# A nanobody on a carrier domain, residue by residue

The target is a carrier domain-containing protein from Eubacteriales, and the sequence shown may be one domain of it.

Target sequence: MIEQIEKNEKLDVVENEVKKAIEANLDMLYSDIRPDLDLSSINIDSMSFIKICASLETTFNFIFDDEMLAISSFKTLEDFISYVKSRAQI

Starting nanobody, numbered sequentially along the chain: EVQLVESGGGQVETGGSLRLSCQASGSILGLNLMAWFRQRPGKEREFVATINIRLDSTTYGSSVKGRFTISRDNAKSTVYLQMNSLKPEDTAVYYCYAYDGQEVSWGQGTQVTVSS

Folding the sequences together gives this model.
């Protein structure tokens, strides 16, 4: 429990940047972008999703796996955030 | 690993203003993002504001949006948090945070106390 504060706080940064990338490329309010958001339920085209991915690659200095460049690879926003965290090694 | 030193904390009355500074040990232009977090008494550390160096964009926590402004001075390798219209619930230790693309770095924190 020694470093609980430090480790737990890392997670908010990725979530905030993912929400910001979504807000910048989709017509959604930041406050409406929740972890349980079903990504298949939003009307997102492939170009908008690619732009979101590209902004996260730039922010976190990694490259998406090819099979993960489709929104259908993720069920919820939480799944997408978890993938980004695993790639950014935060 | 980048070293971060916060300053500018102190005591201020409700409605007052403070500006926090976070100086990085090297150029911030090489960083991916910097942020401010805070830990209020008896609470877990929470997000306050982010400045994304790569995208030149900012994000704010809902409780501080419209009152706090994050900014930077690249020449001084410093990120600022301008805190206006302070409330007692803003009382906390404020921590600077940086991500350089590989590692996360935290400052030691600076105390902000907002009195009634």
């Amino acid at each position: 429990m020694i470093e609980q504060i430090e480790k737990n706080e890392k997670l908010d940064v990725v979530e905030n940047e993912v929400k910001k990338a979504i807000e910048a490329n989709l017509d959604m309010l930041y406050s409406d972008i929740r972890p349980d958001l079903d990504l298949s339920s939003i009307n997102i085209d492939s170009m908008s999703f690619i732009k979101i991915c590209a902004s996260l690659e730039t922010t976190f200095n990694f490259i998406f796996d090819d099979e993960m460049l489709a929104i259908s690879s993720f069920k919820t926003l939480e799944d997408f955030i978890s993938y980004v965290k695993s790639r950014a090694q935060i | 690993e980048v070293q971060l030193v916060e300053s500018g904390g102190g005591q201020v009355e409700t409605g007052g203003s403070l500006r926090l500074s976070c100086q990085a040990s090297g150029s911030i232009l090489g960083l991916n993002l910097m942020a401010w977090f805070r830990q209020r008494p008896g609470k877990e550390r929470e997000f306050v504001a982010t400045i994304n160096i790569r995208l030149d964009s900012t994000t704010y926590g809902s409780s501080v949006k419209g009152r706090f402004t994050i900014s930077r001075d690249n020449a001084k390798s410093t990120v600022y948090l301008q805190m206006n219209s302070l409330k007692p619930e803003d009382t906390a230790v404020y921590y600077c945070y940086a991500y350089d693309g590989q590692e996360v770095s935290w400052g030691q924190g600076t105390q902000v106390t907002v009195s009634s």

Everything said here about structure and binding is inferred by computation, not observed in an experiment.

## Where the first and second loops meet the target's helices

What happens when leucine 33 to histidine is combined with threonine 50 to lysine?

In the starting nanobody, which serves as the first parent, Leu33 sits in the first loop and rests against the target's Val13, Glu17, Thr59 and Phe60. Thr50, at the edge of the second loop, only grazes the target's Glu17. The double change is predicted to bind much more weakly, so the parent stays. The model cannot place either new side chain with confidence. A likely reason is that histidine is more polar than leucine and suits a partly greasy pocket less well, but the two changes came together and neither can be blamed alone.

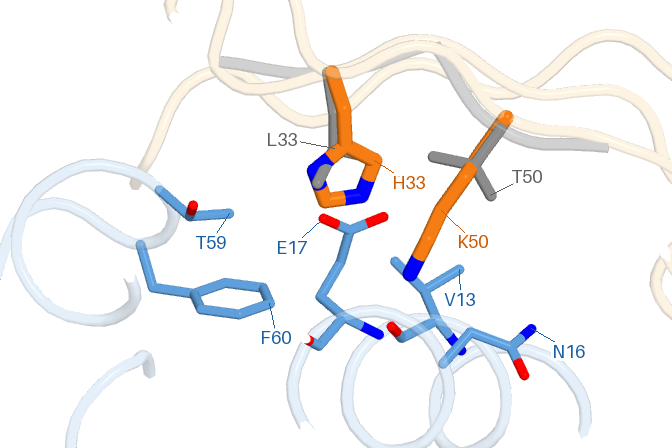
Close-up of leucine 33 to histidine and threonine 50 to lysine, laid onto the earlier design's pose, with the old side chains gray, the new ones orange and the target's Val13, Asn16, Glu17, Thr59 and Phe60 blue. The close-ups each come from a single predicted structure, whose polar contacts are dashed; a bond that most other predictions lack is treated as absent in the text.

How does the interface respond to leucine 55 to proline together with glycine 101 to leucine?

Leu55, in the second loop, lies against the target's Ser55 and Thr58. Gly101, in the third loop, comes lightly up to the target's Asn61 and Phe60. By the score this design is far inferior to the parent, which is kept. No trustworthy placement emerges for Pro55 or Leu101. Proline restricts the backbone and leucine adds bulk where there was no side chain, so either could be disruptive; the pair does not show which matters more.

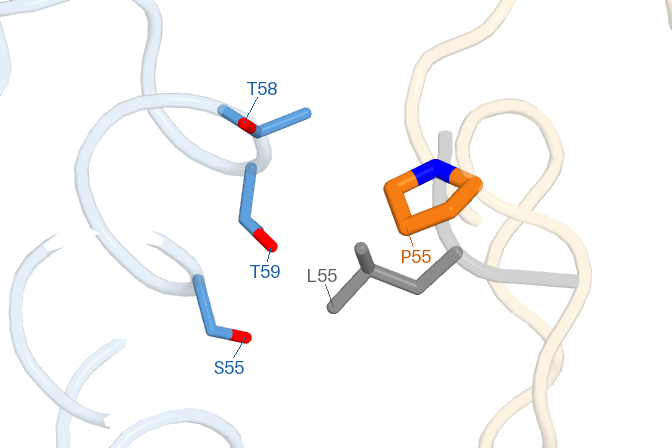
Close-up of leucine 55 to proline and glycine 101 to leucine, with the target's Ser55, Thr58 and Thr59.

## The third loop at positions 97 and 99

Can a long, charged side chain stand in for an aromatic one, as in tyrosine 99 to lysine?

Tyr99 of the parent lies against the target's Phe60 and Ile90, and its side chain hydrogen-bonds to the backbone of the target's Ala88. With lysine there, the modelled interaction gets much weaker, and the parent is unchanged. The model offers no reliable position for Lys99. The probable cause is charge: lysine would have to sit beside two hydrophobic residues, and it brings no ring to cover them.

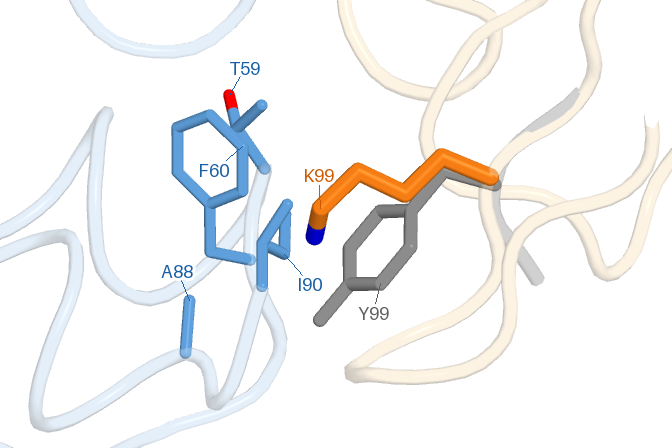
Close-up of tyrosine 99 to lysine, laid onto the earlier design's pose, with the target's Thr59, Phe60, Ala88 and Ile90.

What if both third-loop tyrosines stay aromatic but become less polar, through tyrosine 97 to tryptophan and tyrosine 99 to phenylalanine?

Before the change, Tyr97 touches the target's Val13, while Tyr99 has the contacts with Phe60, Ile90 and Ala88 just described. This design is predicted to bind more tightly than the parent and replaces it. Trp97 now reaches the target's Ile90 as well as Val13. Phe99 keeps Phe60 and Ile90 and adds Gln89, though the hydrogen bond to Ala88 is gone.

Contacts shift elsewhere too. The binder's Asn32 gains a hydrogen bond to the backbone of the target's Thr58, Phe47 meets Asp12, and the backbone of Gly101 hydrogen-bonds to Asn61. In exchange, Leu55 loses its firm contact with Thr58, and the backbone of the binder's Thr58 lets go of the target's Lys20. Greater hydrophobic contact probably outweighs the lost polar ones, but the two changes share the credit.

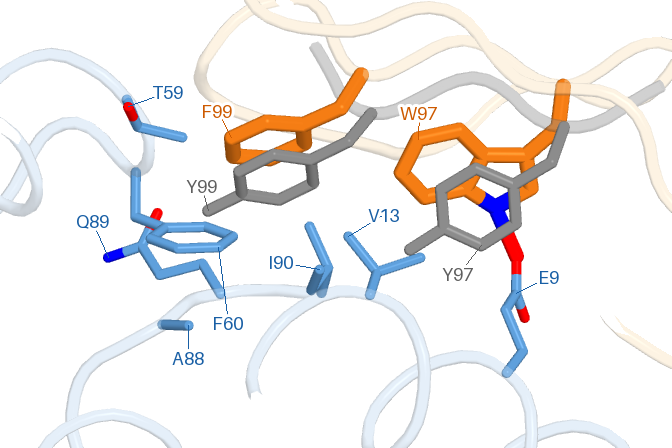
Close-up of tyrosine 99 to phenylalanine and tyrosine 97 to tryptophan, with the target's Glu9, Val13, Thr59, Phe60, Ala88, Gln89 and Ile90.

Does position 99 need a ring, or would any hydrophobic side chain do, as in phenylalanine 99 to methionine?

In the new parent, Phe99 lies against the target's Phe60, Gln89 and Ile90. The predicted effect of methionine is strongly negative, and phenylalanine is retained. Met99 has no confidently modelled position. Methionine is hydrophobic but flexible and not aromatic, so the result suggests that greasiness alone is not enough here.

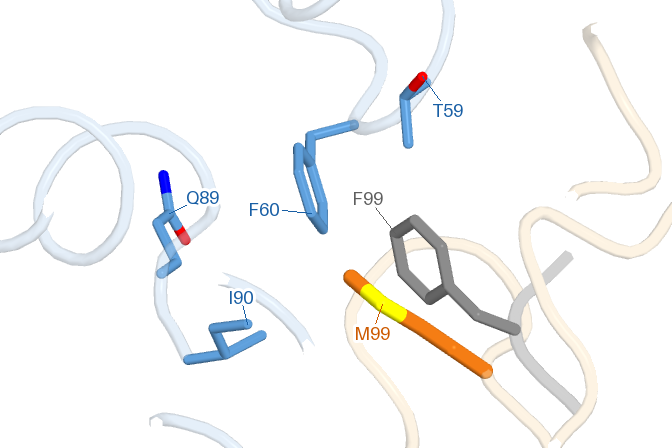
Close-up of phenylalanine 99 to methionine, with the target's Thr59, Phe60, Gln89 and Ile90.

## The first loop at positions 32 and 33

Would a large aromatic residue help at the neighboring loop, through asparagine 32 to tryptophan?

The side chain of Asn32 hydrogen-bonds to the backbone of the target's Thr58 and Thr59. The change is predicted to impair binding severely, leaving the parent in place. Where Trp32 would settle is unclear from the model. Tryptophan is much larger and less polar than asparagine, so it is poorly equipped to replace those hydrogen bonds.

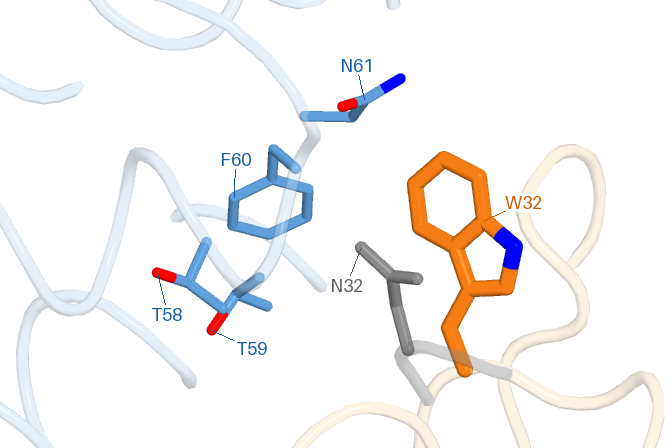
Close-up of asparagine 32 to tryptophan, with the target's Thr58, Thr59, Phe60 and Asn61.

What does leucine 33 to proline do when it is made alone?

Leu33 of the parent now rests against the target's Glu17, Thr59 and Phe60. Proline makes the modelled interaction much weaker, and the parent carries on. Its position at the interface cannot be assigned with confidence. Proline is hydrophobic too, so the trouble more likely comes from its rigid shape and shorter reach than from polarity.

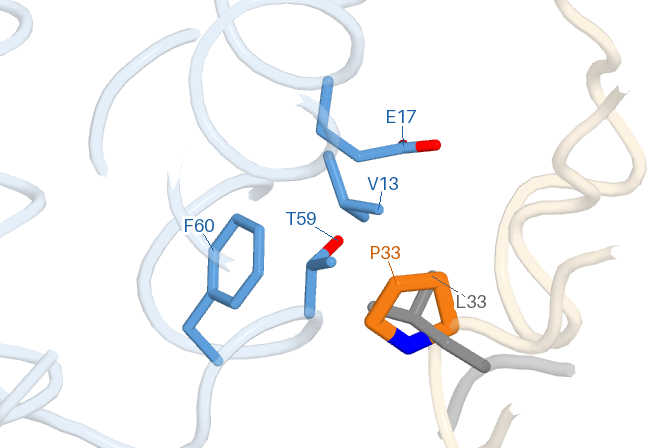
Close-up of leucine 33 to proline, with the target's Val13, Glu17, Thr59 and Phe60.

## Glycine 101 and its neighbors across the loops

Is there room for a side chain beside the target's Asn61, as glycine 101 to histidine would require?

Gly101 has only a hydrogen atom for a side chain, and its backbone hydrogen-bonds to Asn61. The histidine design is far inferior by the score and is not carried forward. No dependable pose shows His101 keeping that bond. The simplest inference is size: a ring is introduced where the parent has almost nothing.

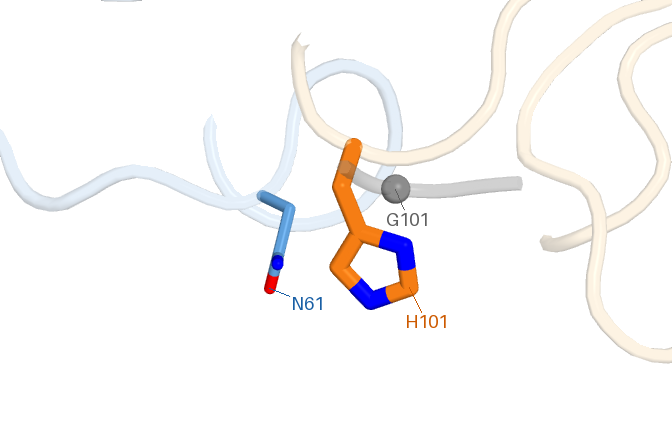
Close-up of glycine 101 to histidine, with the target's Asn61.

How does the second loop fare with leucine 55 to tyrosine?

In the parent, Leu55 makes only slight contact with the target's Ser55, Thr58 and Thr59. Tyrosine is predicted to improve binding, and this design becomes the new parent. Tyr55 sits firmly against Ser55 and Thr58. Its larger ring probably covers more of this small, polar patch than leucine does, and because the change was made alone, the predicted gain belongs to it.

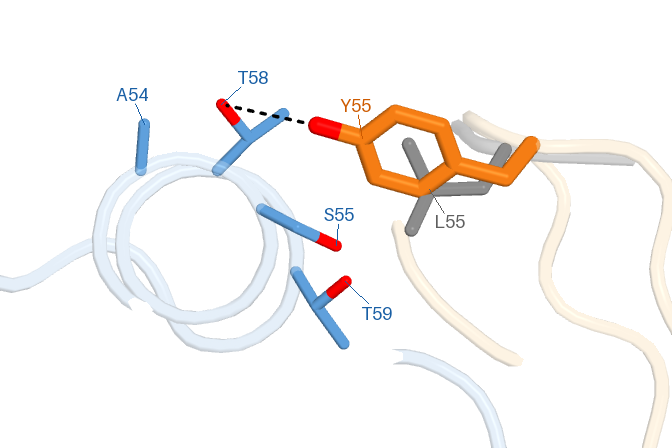
Close-up of leucine 55 to tyrosine, with the target's Ala54, Ser55, Thr58 and Thr59.

What follows from tryptophan 97 to methionine combined with glycine 101 to glutamine?

Trp97 of the parent lies against the target's Val13 and Ile90, and the backbone of Gly101 hydrogen-bonds to Asn61. Together, the changes are predicted to make the nanobody bind much more weakly, so neither is kept. Both new side chains lack a credible placement. Methionine gives up an aromatic ring and glutamine adds bulk, but this pairing cannot divide the loss between them.

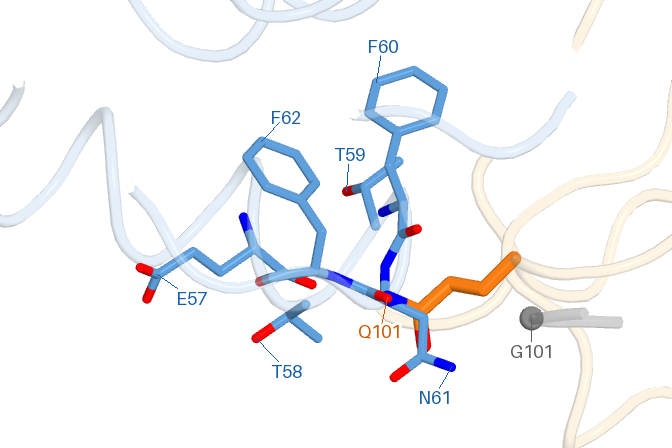
Close-up of glycine 101 to glutamine, laid onto the earlier design's pose, with the target's Glu57, Thr58, Thr59, Phe60, Asn61 and Phe62.

And if asparagine 52 to lysine is joined by phenylalanine 99 to tryptophan?

Asn52, in the second loop, hydrogen-bonds to the target's Glu17 and Thr59, while Phe99 covers Phe60, Gln89 and Ile90. The predicted effect is strongly negative, and the parent remains. Neither Lys52 nor Trp99 is confidently positioned. Tryptophan keeps the aromatic character but is larger than phenylalanine, which may exceed the space available; the lysine may equally be at fault.

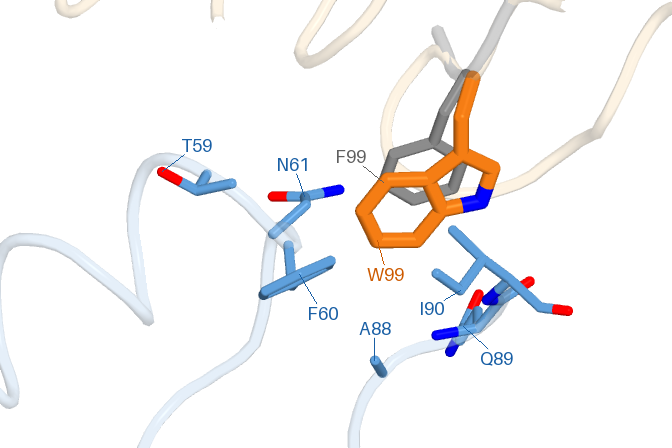
Close-up of phenylalanine 99 to tryptophan, laid onto the earlier design's pose, with the target's Thr59, Phe60, Asn61, Ala88, Gln89 and Ile90.

Does the second loop need its positive charge, or can it take arginine 54 to isoleucine?

Arg54 of the parent touches the target's Thr58. By the score the isoleucine design is superior, and it takes over as the parent. Ile54 touches the same threonine, so the contacts alone do not explain the gain. One possibility is that an uncharged side chain is simply more at ease against Thr58, where arginine's charge has no listed partner.

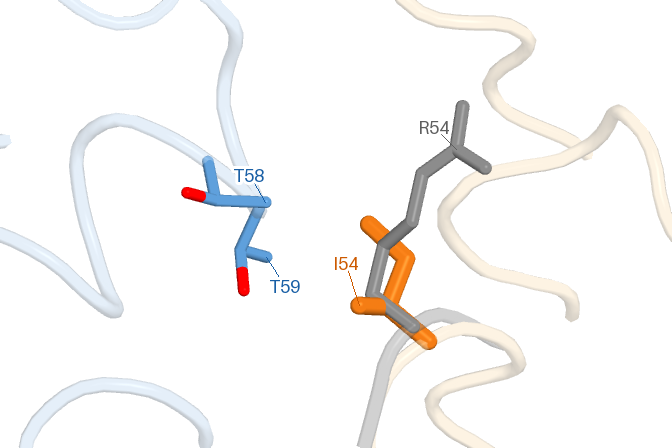
Close-up of arginine 54 to isoleucine, with the target's Thr58 and Thr59.

## Side-chain size and charge at positions 33, 55 and 101

How much does side-chain size matter when leucine 33 to valine is paired with tyrosine 55 to leucine?

In the parent, Leu33 rests against the target's Glu17, Thr59 and Phe60, and Tyr55 against Ser55 and Thr58. The modelled interaction gets weaker, and the parent holds its place. Val33 only brushes Val13 and Thr59, Leu55 only skims Ser55 and Thr59, and a new contact between the binder's Thr50 and the target's Val13 does not make up the difference. Both replacements are smaller and cover less surface, a plausible reason for the loss, though their shares cannot be separated.

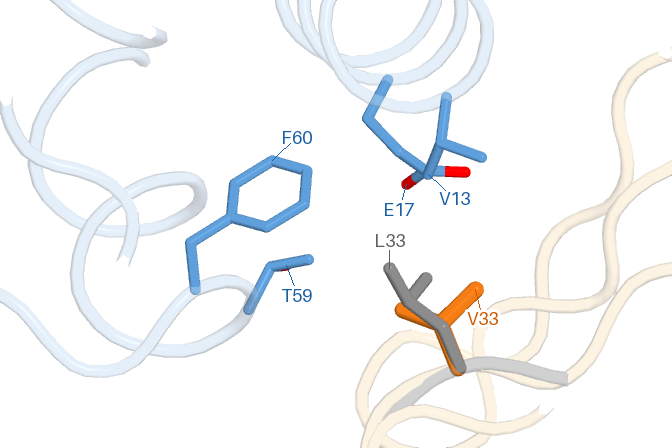
Close-up of leucine 33 to valine, with the target's Val13, Glu17, Thr59 and Phe60.

Could a small, charged side chain satisfy the target's Asn61, as in glycine 101 to aspartate?

The parent reaches Asn61 through the backbone of Gly101. Aspartate is predicted to impair binding greatly, and glycine stays. Yet Asp101 still hydrogen-bonds to Asn61. Elsewhere, the binder's Thr50 meets Val13 and Gln102 hydrogen-bonds to the backbone of Arg87, while Val104 loses its contact with Ile90. That one loss hardly accounts for so large a drop, so the contacts leave the result largely unexplained.

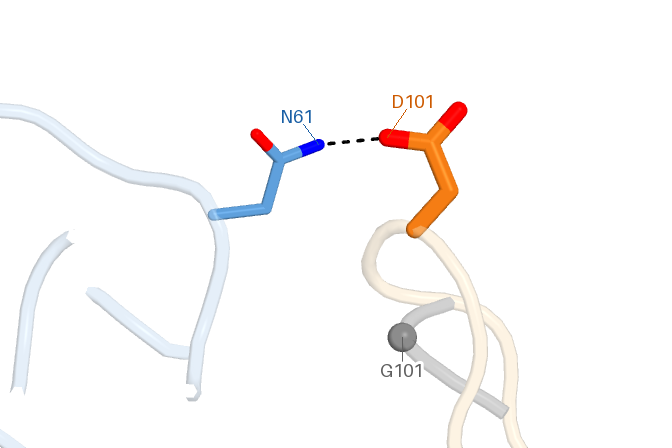
Close-up of glycine 101 to aspartate, with the target's Asn61.

What does a charged side chain do in the second loop, through tyrosine 55 to arginine?

Tyr55 of the parent lies against the target's Ser55 and Thr58. The arginine design is predicted to bind more weakly, and the parent is kept. Arg55 gains a hydrogen bond to Ser55 and still rests against it, but contact with Thr58 disappears. The flexible, charged chain probably covers the patch less well than tyrosine's ring, even with a polar bond added.

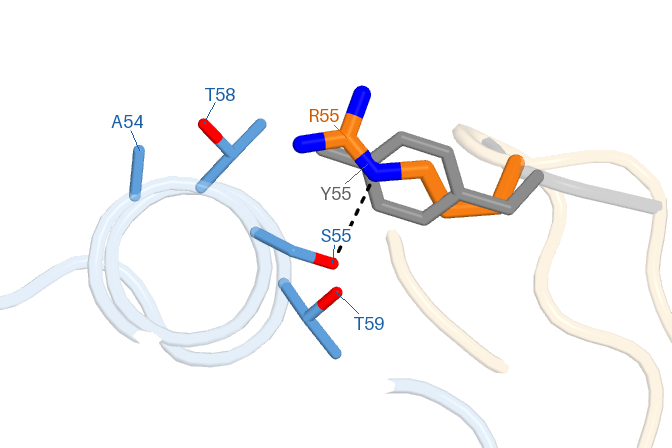
Close-up of tyrosine 55 to arginine, with the target's Ala54, Ser55, Thr58 and Thr59.

## The far end of the second loop and its surroundings

Does more surface help near the target's Lys20, as threonine 59 to tryptophan would provide?

The parent's Thr59 touches the target's Asn16, Lys20 and Tyr30. With tryptophan, the predicted effect is strongly negative, and threonine is retained. This happens although Trp59 keeps those contacts, adds Lys19 and a hydrogen bond to Asn16, and the backbone of the binder's Ser57 gains a hydrogen bond to Lys20. Perhaps the bulky ring strains the fit, but the listed contacts themselves do not reveal a cause.

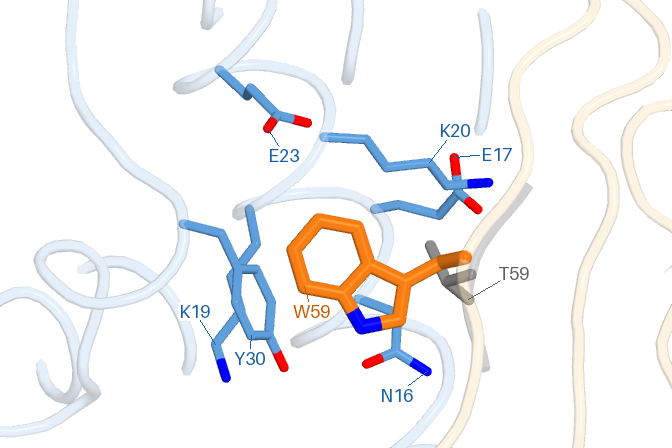
Close-up of threonine 59 to tryptophan, with the target's Asn16, Glu17, Lys19, Lys20, Glu23 and Tyr30.

What becomes of the complex with leucine 33 to tyrosine and serine 57 to asparagine?

Leu33 of the parent contacts the target's Glu17, Thr59 and Phe60, and Ser57 contacts Lys20. The pair is inferior by the score, and the parent stands. The model also docks the nanobody differently. Tyr33 now lies against the target's Ile50, Ala54, Glu57 and Leu69 and hydrogen-bonds to Glu57, while Asn57 touches Ile63 and hydrogen-bonds to the backbone of Phe64. The larger Tyr33 may not fit leucine's old site, but with two changes and a new pose, that is only a suggestion.

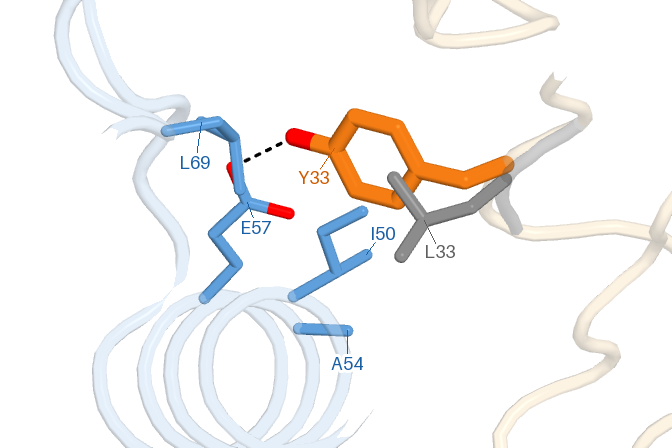
Close-up of leucine 33 to tyrosine, with the old binder laid onto the new pose and the target's Ile50, Ala54, Glu57 and Leu69.

Does threonine 58 to tryptophan alter anything at the edge of the interface?

The binder's Thr58 just reaches the target's Lys20. The predicted binding is essentially unchanged, and the parent is kept. Trp58 has the same marginal contact, which suggests that its extra bulk points to little of consequence on the target.

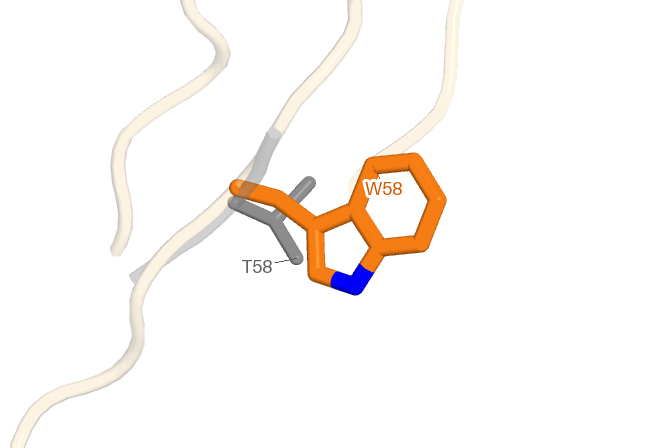
Close-up of threonine 58 to tryptophan, with no target residue close enough to be drawn.

## The design that remains

The overall best is the parent that arose with isoleucine 54. It also carries tyrosine 55, tryptophan 97 and phenylalanine 99. It is predicted to bind far more tightly than the starting nanobody, and its modelled interface is confident.

Final nanobody: EVQLVESGGGQVETGGSLRLSCQASGSILGLNLMAWFRQRPGKEREFVATINIIYDSTTYGSSVKGRFTISRDNAKSTVYLQMNSLKPEDTAVYYCWAFDGQEVSWGQGTQVTVSS

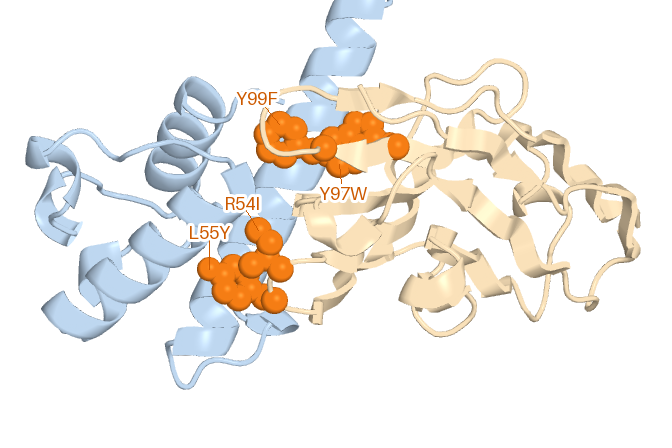
The whole final complex, with the target pale blue, the binder pale orange and the side chains that differ from the start shown as orange spheres.

## What this target wants from a binder

The predictions favor a flat aromatic side chain at binder position 99, against the target's Phe60, Gln89 and Ile90. Tyrosine and phenylalanine both serve; lysine and methionine, each tried alone, do not, and tryptophan is doubtful because it was tested only alongside another change. Position 97 also appears to suit an aromatic residue, facing Val13 and Ile90, though no change there was tested by itself.

In the first loop, the predictions favor leucine at 33 and asparagine at 32. Proline at 33 and tryptophan at 32 are clearly disfavored on their own, while the other replacements at 33 came with partners. Asparagine 52, which bonds to Glu17 and Thr59, looks worth keeping, but the evidence is again a paired change.

In the second loop, tyrosine at 55 is favored over leucine or arginine, and isoleucine at 54 over arginine. Threonine 59 should stay small: tryptophan adds contacts there yet is predicted to bind much more weakly. Position 58 seems tolerant.

Glycine 101 is best left alone, since histidine and aspartate each fail in the predictions without help from another change. Framework residues Phe37, Arg45, Phe47 and Trp106 also meet the target's first helix, with Arg45 forming a salt bridge to Glu9, but they were never varied. The broader lesson is that added contacts do not guarantee a better predicted binder; what they cost the rest of the interface matters too.